Mutating a nanobody against a putative DnaK suppressor protein

The target is a putative DnaK suppressor protein from Pseudomonadota, possibly a single domain of it: MDVTVFRKLILAEIAELEGLSKSSKSGRDPVTLDQQSVGRLSRMDAMQQQSMDLAREERRQQRLIILAAALQRIEADDYGYCLGCDEPIKPARLQIDPAVTTCVSCAV

The starting design is this nanobody: QVQLVESGGGLVQAGGSLRLSCAASGFTSRPIYMAWYRQAPGKEREWVAAIIVLPGSTKYADSVKGRFTISRDNAKNTVYLQMNSLKPEDTAVYYCYVVSSSEYWGQGTQVTVSA

Computed backbone of the complex, before any changes:
Amino acid sequence: MDVTVFRKLILAEIAELEGLSKSSKSGRDPVTLDQQSVGRLSRMDAMQQQSMDLAREERRQQRLIILAAALQRIEADDYGYCLGCDEPIKPARLQIDPAVTTCVSCAV
Amino acid sequence: QVQLVESGGGLVQAGGSLRLSCAASGFTSRPIYMAWYRQAPGKEREWVAAIIVLPGSTKYADSVKGRFTISRDNAKNTVYLQMNSLKPEDTAVYYCYVVSSSEYWGQGTQVTVSA
């Protein structure tokens, strides 16, 4: 199996997610700014937006952990085998998600 | 600018120990994956040990398990490789490798193990 393609996909997704995490950081800051112009409903809307931004960041961090683990499997020459049945995972499935750890049969 | 500076290499007798350090600076994104590689003369570069920074798990090549320990100092942004029970086949240039928003390599530090 040519892992070079999958390594590149993994590194590209890591770079993209780190870029999104960095550019969205201000949306995760506490809502504290203009007390005189912020009513109770406007404050609740701002806190809801902060909550959604925090949830998006948490999902990105979870994906980064999964991608780092996939990179480790490549570097250890341990990549491309299903954790459920130990058979090779089809390359087409790895092209869709290079961090997947199970074949289609074991994922069901 | 991102810099990785390895240190701690040198000449040591078989059975001895060395501790390699990799000081990382200039990162604007946190490290995700930190590792050591080595390249012996006439051979391809090979992976030795790694930290997956979250949750902090460590992994080792079979050839070094039980002898080498990778660790990290978050406050100093430094990764270490403690190498014990060194063998002549551990002789190589050791490279620090860090992934954050990009991948980065150090320049390498020579480790020579004499019989």

The nanobody lies across target helices. Its CDR1 residues T28, R30 and Y33 hydrogen-bond to target K22, Q61 and Q72, respectively, and I32 rests against E18. In CDR2, I52 covers A69 and Q72, L54 meets I65, and K59 lies along Q72. Framework Y37 and W47 engage the stretch from Q72 to A76. In CDR3, V99 sits on L11 and I14, while Y97 and E103 pair with R7.

Numbering runs sequentially along each chain rather than by an antibody scheme, and every mutation is in the binder. All structures and outcomes here come from computational prediction, not measurement.

Round 1. I32->F ranks far lower than the starting design. The CDR1 isoleucine lies against target E18, but with phenylalanine the complex cannot be modelled reliably. A rigid ring may be too bulky for this spot.

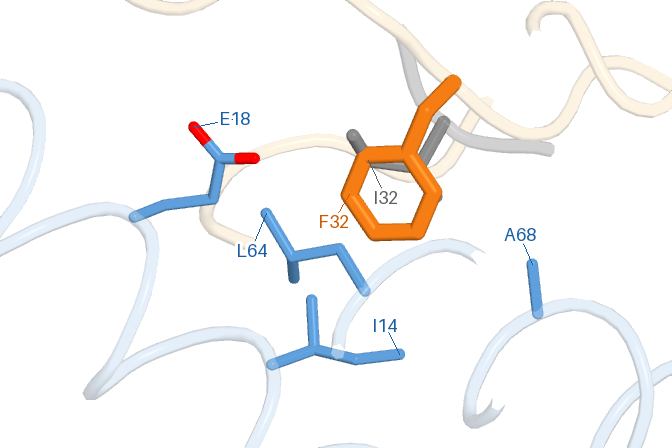
I32->F near target I14, E18, L64 and A68, with the old side chain gray, the new one orange and target residues blue. Dashes in these pictures mark polar contacts in a single prediction; only those that persist from model to model count as bonds in the text.

Round 2. S29->E, Y33->F and I52->V together score below the start, and the binder's placement is uncertain. Glutamate puts an acid where serine grazes target E18, phenylalanine lacks the hydroxyl of a tyrosine that bonds to Q72, and valine offers less surface to A69. Any of these could contribute.

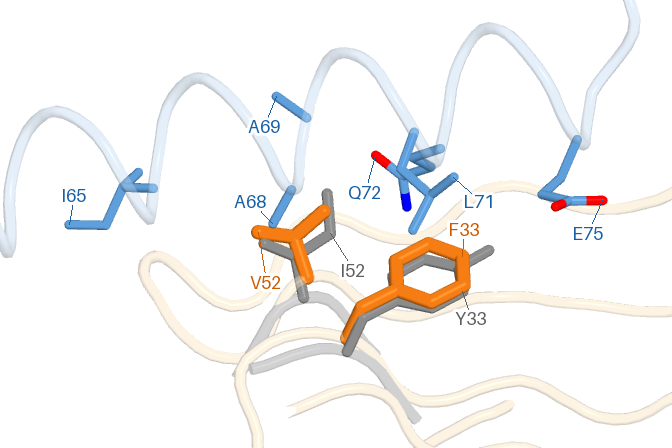
Y33->F and I52->V beside target I65, A68, A69, L71, Q72 and E75.

Round 3. Y33->E, P55->Q and Y97->R are computed to be favorable, and all three enter the running best. R97 trades a hydrogen bond to target R7 for a salt bridge with E75, though it sits near R7's positive charge. Q55 reaches I65, where proline has no lasting contact. E33 still touches L71 but loses Q72 and approaches the like-charged E75. Binder R30 also exchanges its hydrogen bond to Q61 for bonds to E18 and S21. The gain cannot be assigned to one mutation.

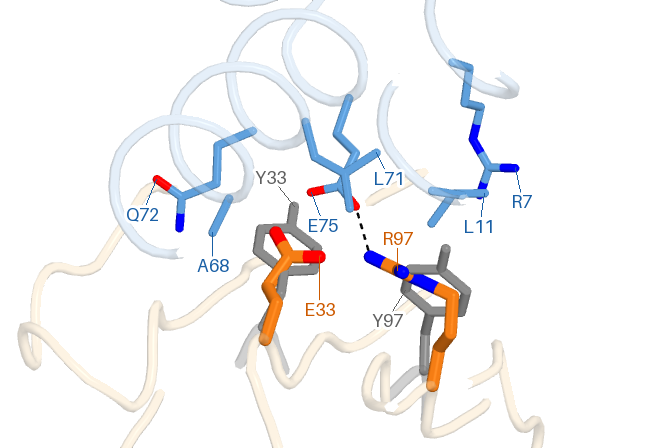
Y33->E and Y97->R among target R7, L11, A68, L71, Q72 and E75.

Round 4. With I32->L, the design falls far below the running best. Isoleucine now nestles against target I14 and L64, whereas leucine yields no dependable complex. The two are equal in size and both nonpolar, so the position of the branch probably matters.

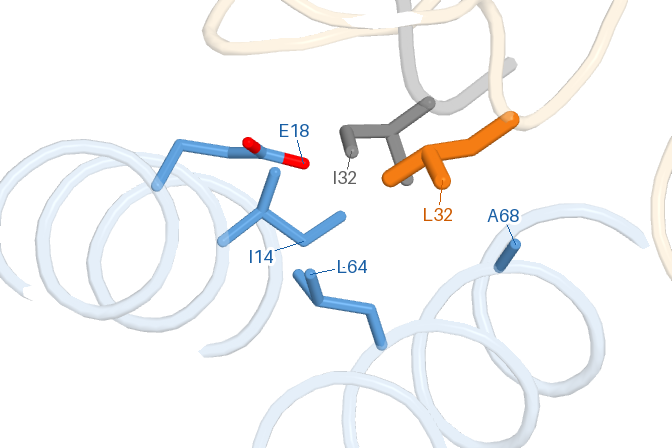
I32->L with target I14, E18, L64 and A68.

Round 5. T28->L, S29->W and R30->S rank much lower, with no trustworthy binding arrangement. Leucine cannot replace T28's hydrogen bond to target K22, and tryptophan adds bulk beside E18. Serine cannot form R30's salt bridges with E18 and E57. The loop plausibly loses its polar grip.

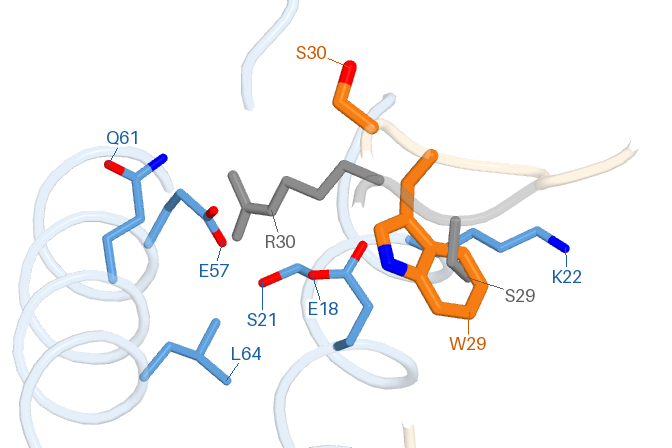
R30->S and S29->W, laid onto the earlier design's pose, with target E18, S21, K22, E57, Q61 and L64.

Round 6. E33->Y scores far above the running best and replaces it, with Q55 and R97 retained. Glutamate touches target L71 but holds a negative charge near E75. Tyrosine covers both L71 and Q72 and hydrogen-bonds to Q72. Framework Y37 and W47 settle against E75 and Q72, while binder A50 and I52 release Q72 and K59 leaves A76. Better coverage and relief of repulsion probably both help, which suggests that round 3 gained despite E33.

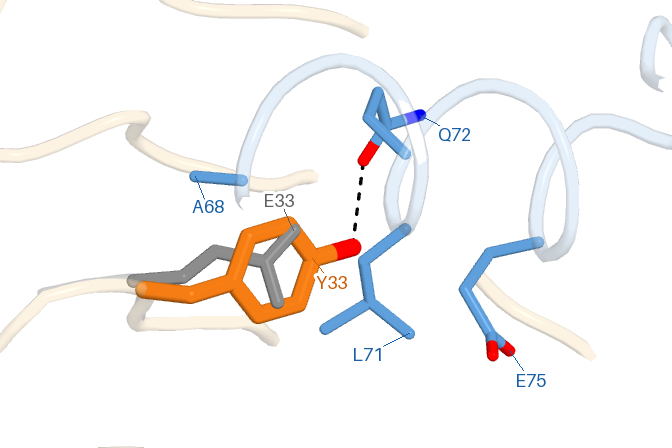
E33->Y facing target A68, L71, Q72 and E75.

Round 7. L54->F is computed to be strongly unfavorable. The CDR2 leucine spans target Q61, L64 and I65, but phenylalanine keeps only I65. CDR1 is disturbed too: I32 gains E18 but loses I14, and R30 loses its backbone hydrogen bond to E18. The ring seems to fit poorly enough to shift the neighboring loop.

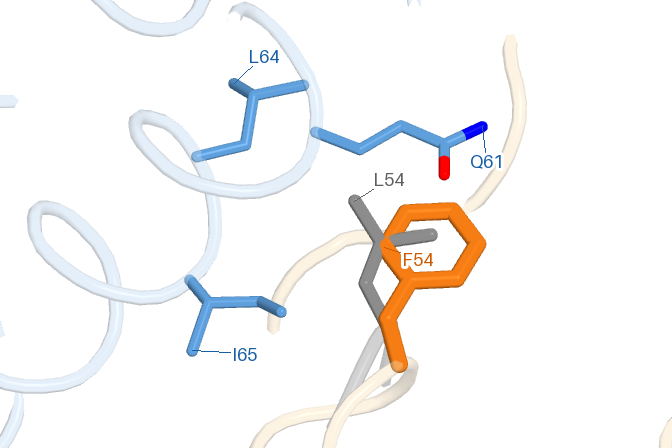
L54->F against target Q61, L64 and I65.

Round 8. The combination of T28->E, I32->M and S100->D ranks far lower, and its docking is unresolved. Methionine replaces the branched side chain on target I14 and L64, while aspartate brings negative charge to a CDR3 position that skims E18. Glutamate could in principle pair with K22, but the model gives no basis for saying so.

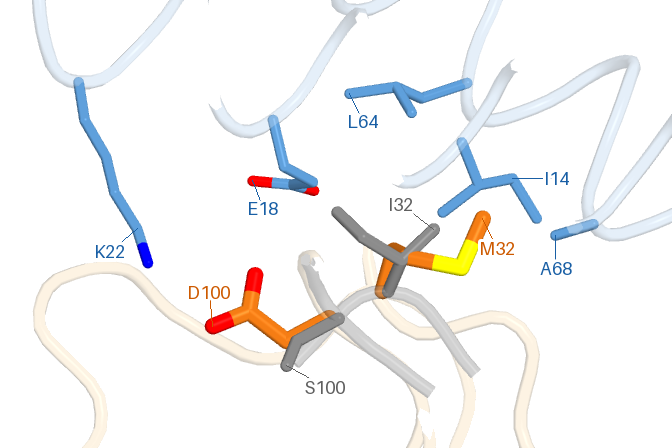
I32->M and S100->D near target I14, E18, K22, L64 and A68.

Round 9. Y33->S, I52->Y and S101->W score far below the running best, without a credible pose. Serine removes the ring covering target L71 and Q72. Large aromatics arrive where I52 fits against A68 and A69 and where S101 brushes A15 and E18. A gap in one place and crowding in others could explain the result.

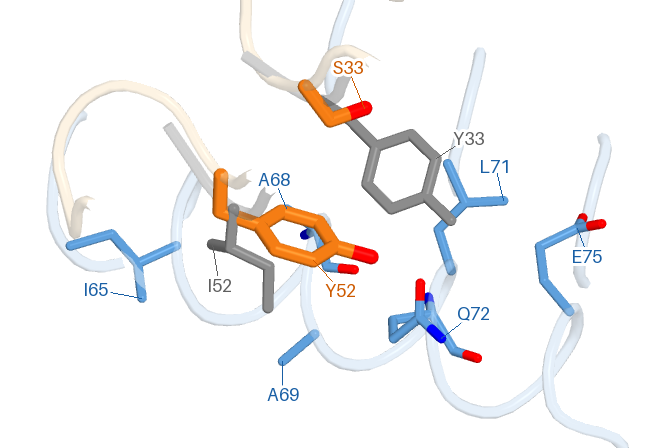
I52->Y and Y33->S, overlaid on the earlier design's pose, with target I65, A68, A69, L71, Q72 and E75.

Round 10. For T28->Q, R30->H and S100->V, the computed effect is highly unfavorable, and the complex is poorly defined. Histidine is shorter than arginine and mostly neutral, so it is unlikely to bridge target E18 and E57. The other mutations alter the contact with K22 and add a nonpolar group near E18, so the cause remains open.

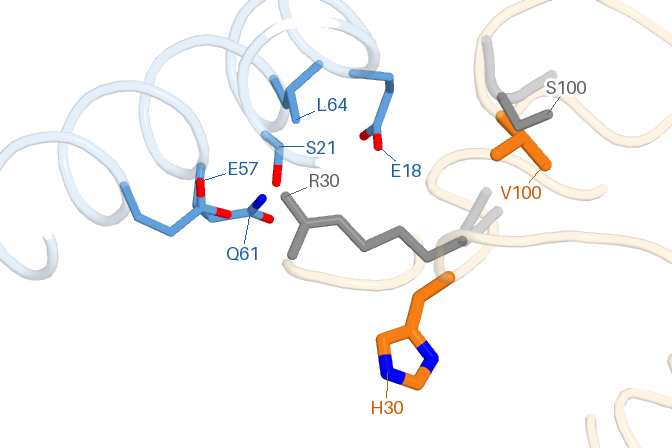
R30->H and S100->V with target E18, S21, E57, Q61 and L64.

Round 11. S29->L, R30->V and Y33->L drop the design far down the ranking. L29 still meets target E18, and L33 still covers L71 and Q72, but the hydrogen bond to Q72 is gone. V30 only grazes E18, giving up arginine's salt bridges and hydrogen bonds, and T28 lets go of K22. Nonpolar contact apparently cannot substitute for this polar network.

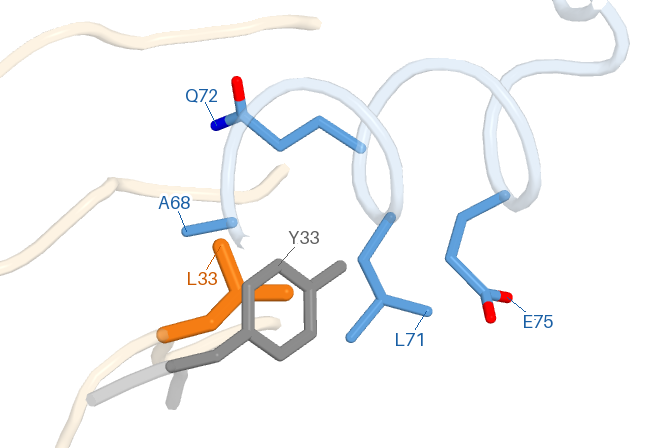
Y33->L next to target A68, L71, Q72 and E75.

Round 12. L54->S scores far lower, leaving the binder without a well-defined position. Small, polar serine probably cannot cover target Q61, L64 and I65 as leucine does. Taken with round 7, this points to a need for both nonpolar surface and the right shape.

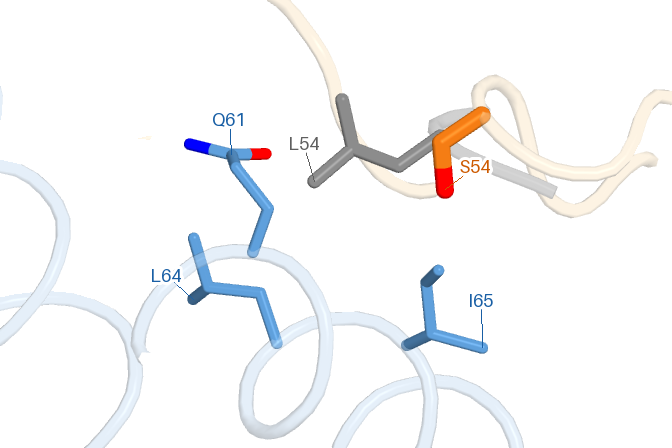
L54->S beside target Q61, L64 and I65.

Round 13. Q55->P, R97->Y and S102->N rank far beneath the running best. Proline loses target I65, tyrosine swaps the E75 salt bridge for a hydrogen bond to R7, and R30 loses its backbone bond to E18. Position 102 has no persistent target contact in either form. The variant is the starting design plus N102, which supports the value of Q55 and R97 as a pair without separating them.

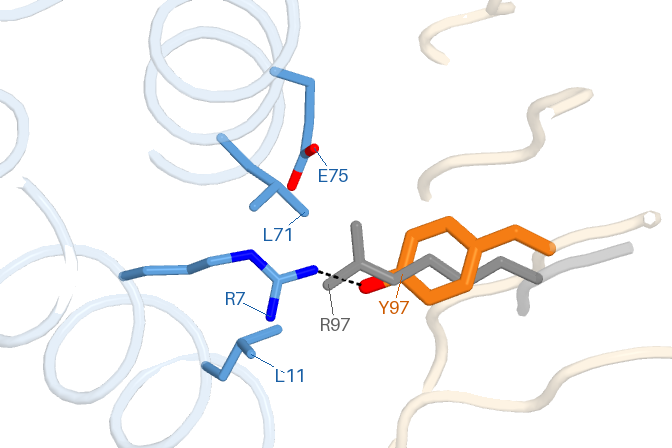
R97->Y among target R7, L11, L71 and E75.

Round 14. Y33->Q, I52->Q and R97->V are computed to be very unfavorable, and no convincing complex emerges. Polar glutamines replace the side chains covering target L71, A68 and A69, while valine cannot form a salt bridge with E75. The losses may well compound.

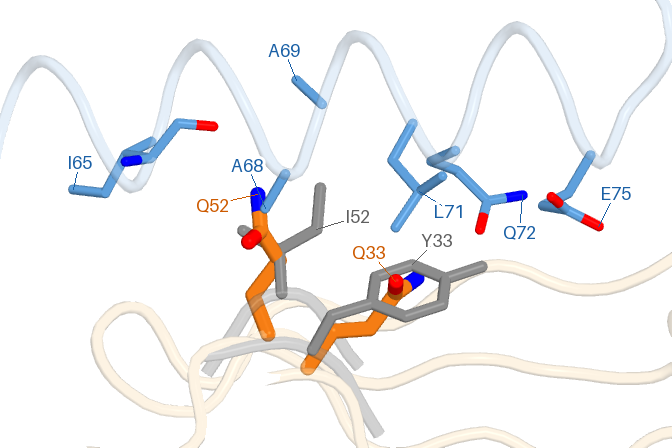
I52->Q and Y33->Q, placed on the earlier design's pose, with target I65, A68, A69, L71, Q72 and E75.

Round 15. I52->T, L54->M and R97->E together score much lower, with the binding mode in doubt. Both CDR2 side chains on the target surface from Q61 to A69 change shape, and position 97 reverses its charge beside E75. Repulsion there is plausible but is not tested alone.

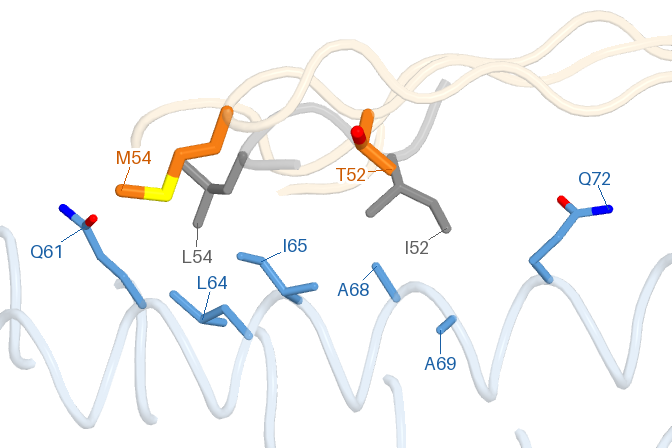
I52->T and L54->M, superimposed on the earlier design's pose, with target Q61, L64, I65, A68, A69 and Q72.

Round 16. After T28->I, Y33->V and K59->H, the design ranks far lower. It also docks differently: I28 has no stable contact in place of the bond to target K22, and V33 and H59 both lie against I65 instead of Q72. Losing polar anchors at both ends of the site may let the binder slide.

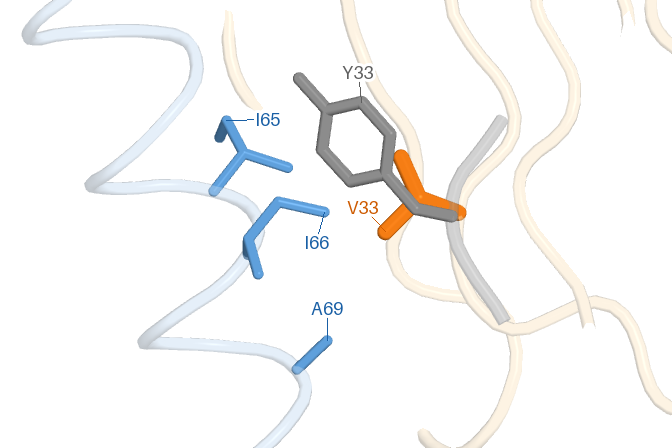
Y33->V, with the old binder laid onto the new pose, near target I65, I66 and A69.

Round 17. K59->Y scores below the running best. Lysine and tyrosine both lie along target Q72 from CDR2, so the contacts do not explain the difference.

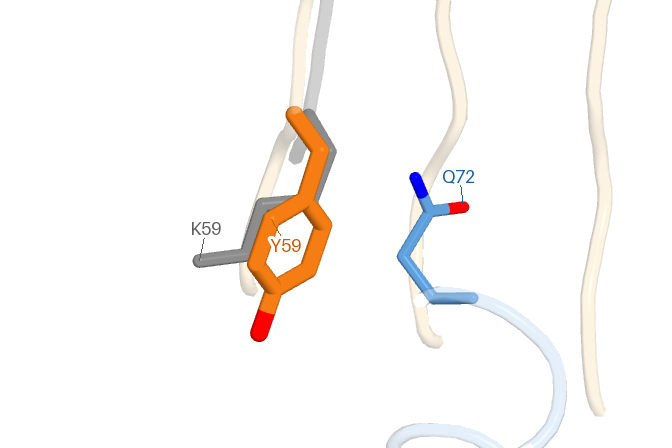
K59->Y alongside target Q72.

The best design overall comes from round 6. It carries P55->Q and Y97->R, ranks far above the start, and has a confidently predicted interface.

Its sequence is: QVQLVESGGGLVQAGGSLRLSCAASGFTSRPIYMAWYRQAPGKEREWVAAIIVLQGSTKYADSVKGRFTISRDNAKNTVYLQMNSLKPEDTAVYYCRVVSSSEYWGQGTQVTVSA

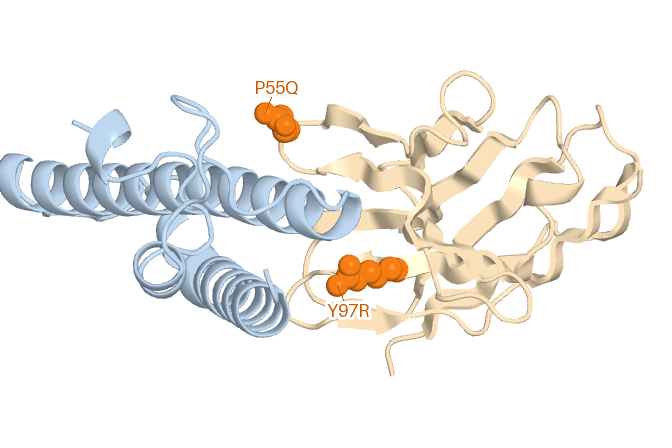
The whole final complex, with the target pale blue, the binder pale orange and side chains that differ from the start as orange spheres.

On this target, the predictions favor a closely fitted nonpolar center with polar anchors on either side. Single mutations give the clearest guidance: binder position 32 prefers isoleucine against target I14 and L64, position 54 prefers leucine across Q61, L64 and I65, and position 33 prefers tyrosine to glutamate at L71 and Q72. Lysine outranks tyrosine at 59, for reasons that remain unclear.

Combined mutations give less direct support for binder R30 bridging target E18 and E57, T28 bonding to K22, I52 covering A68 and A69, and the pair of Q55 on I65 and R97 at E75. Binder Y37, W47 and V99 complete the modelled interface but are never varied.

The predictions argue against phenylalanine at 32 or 54, leucine at 32 and serine at 54. More tentatively, they disfavor placing acids beside target E18 or E75 and trading CDR1's hydrogen bonds and salt bridges for nonpolar contact.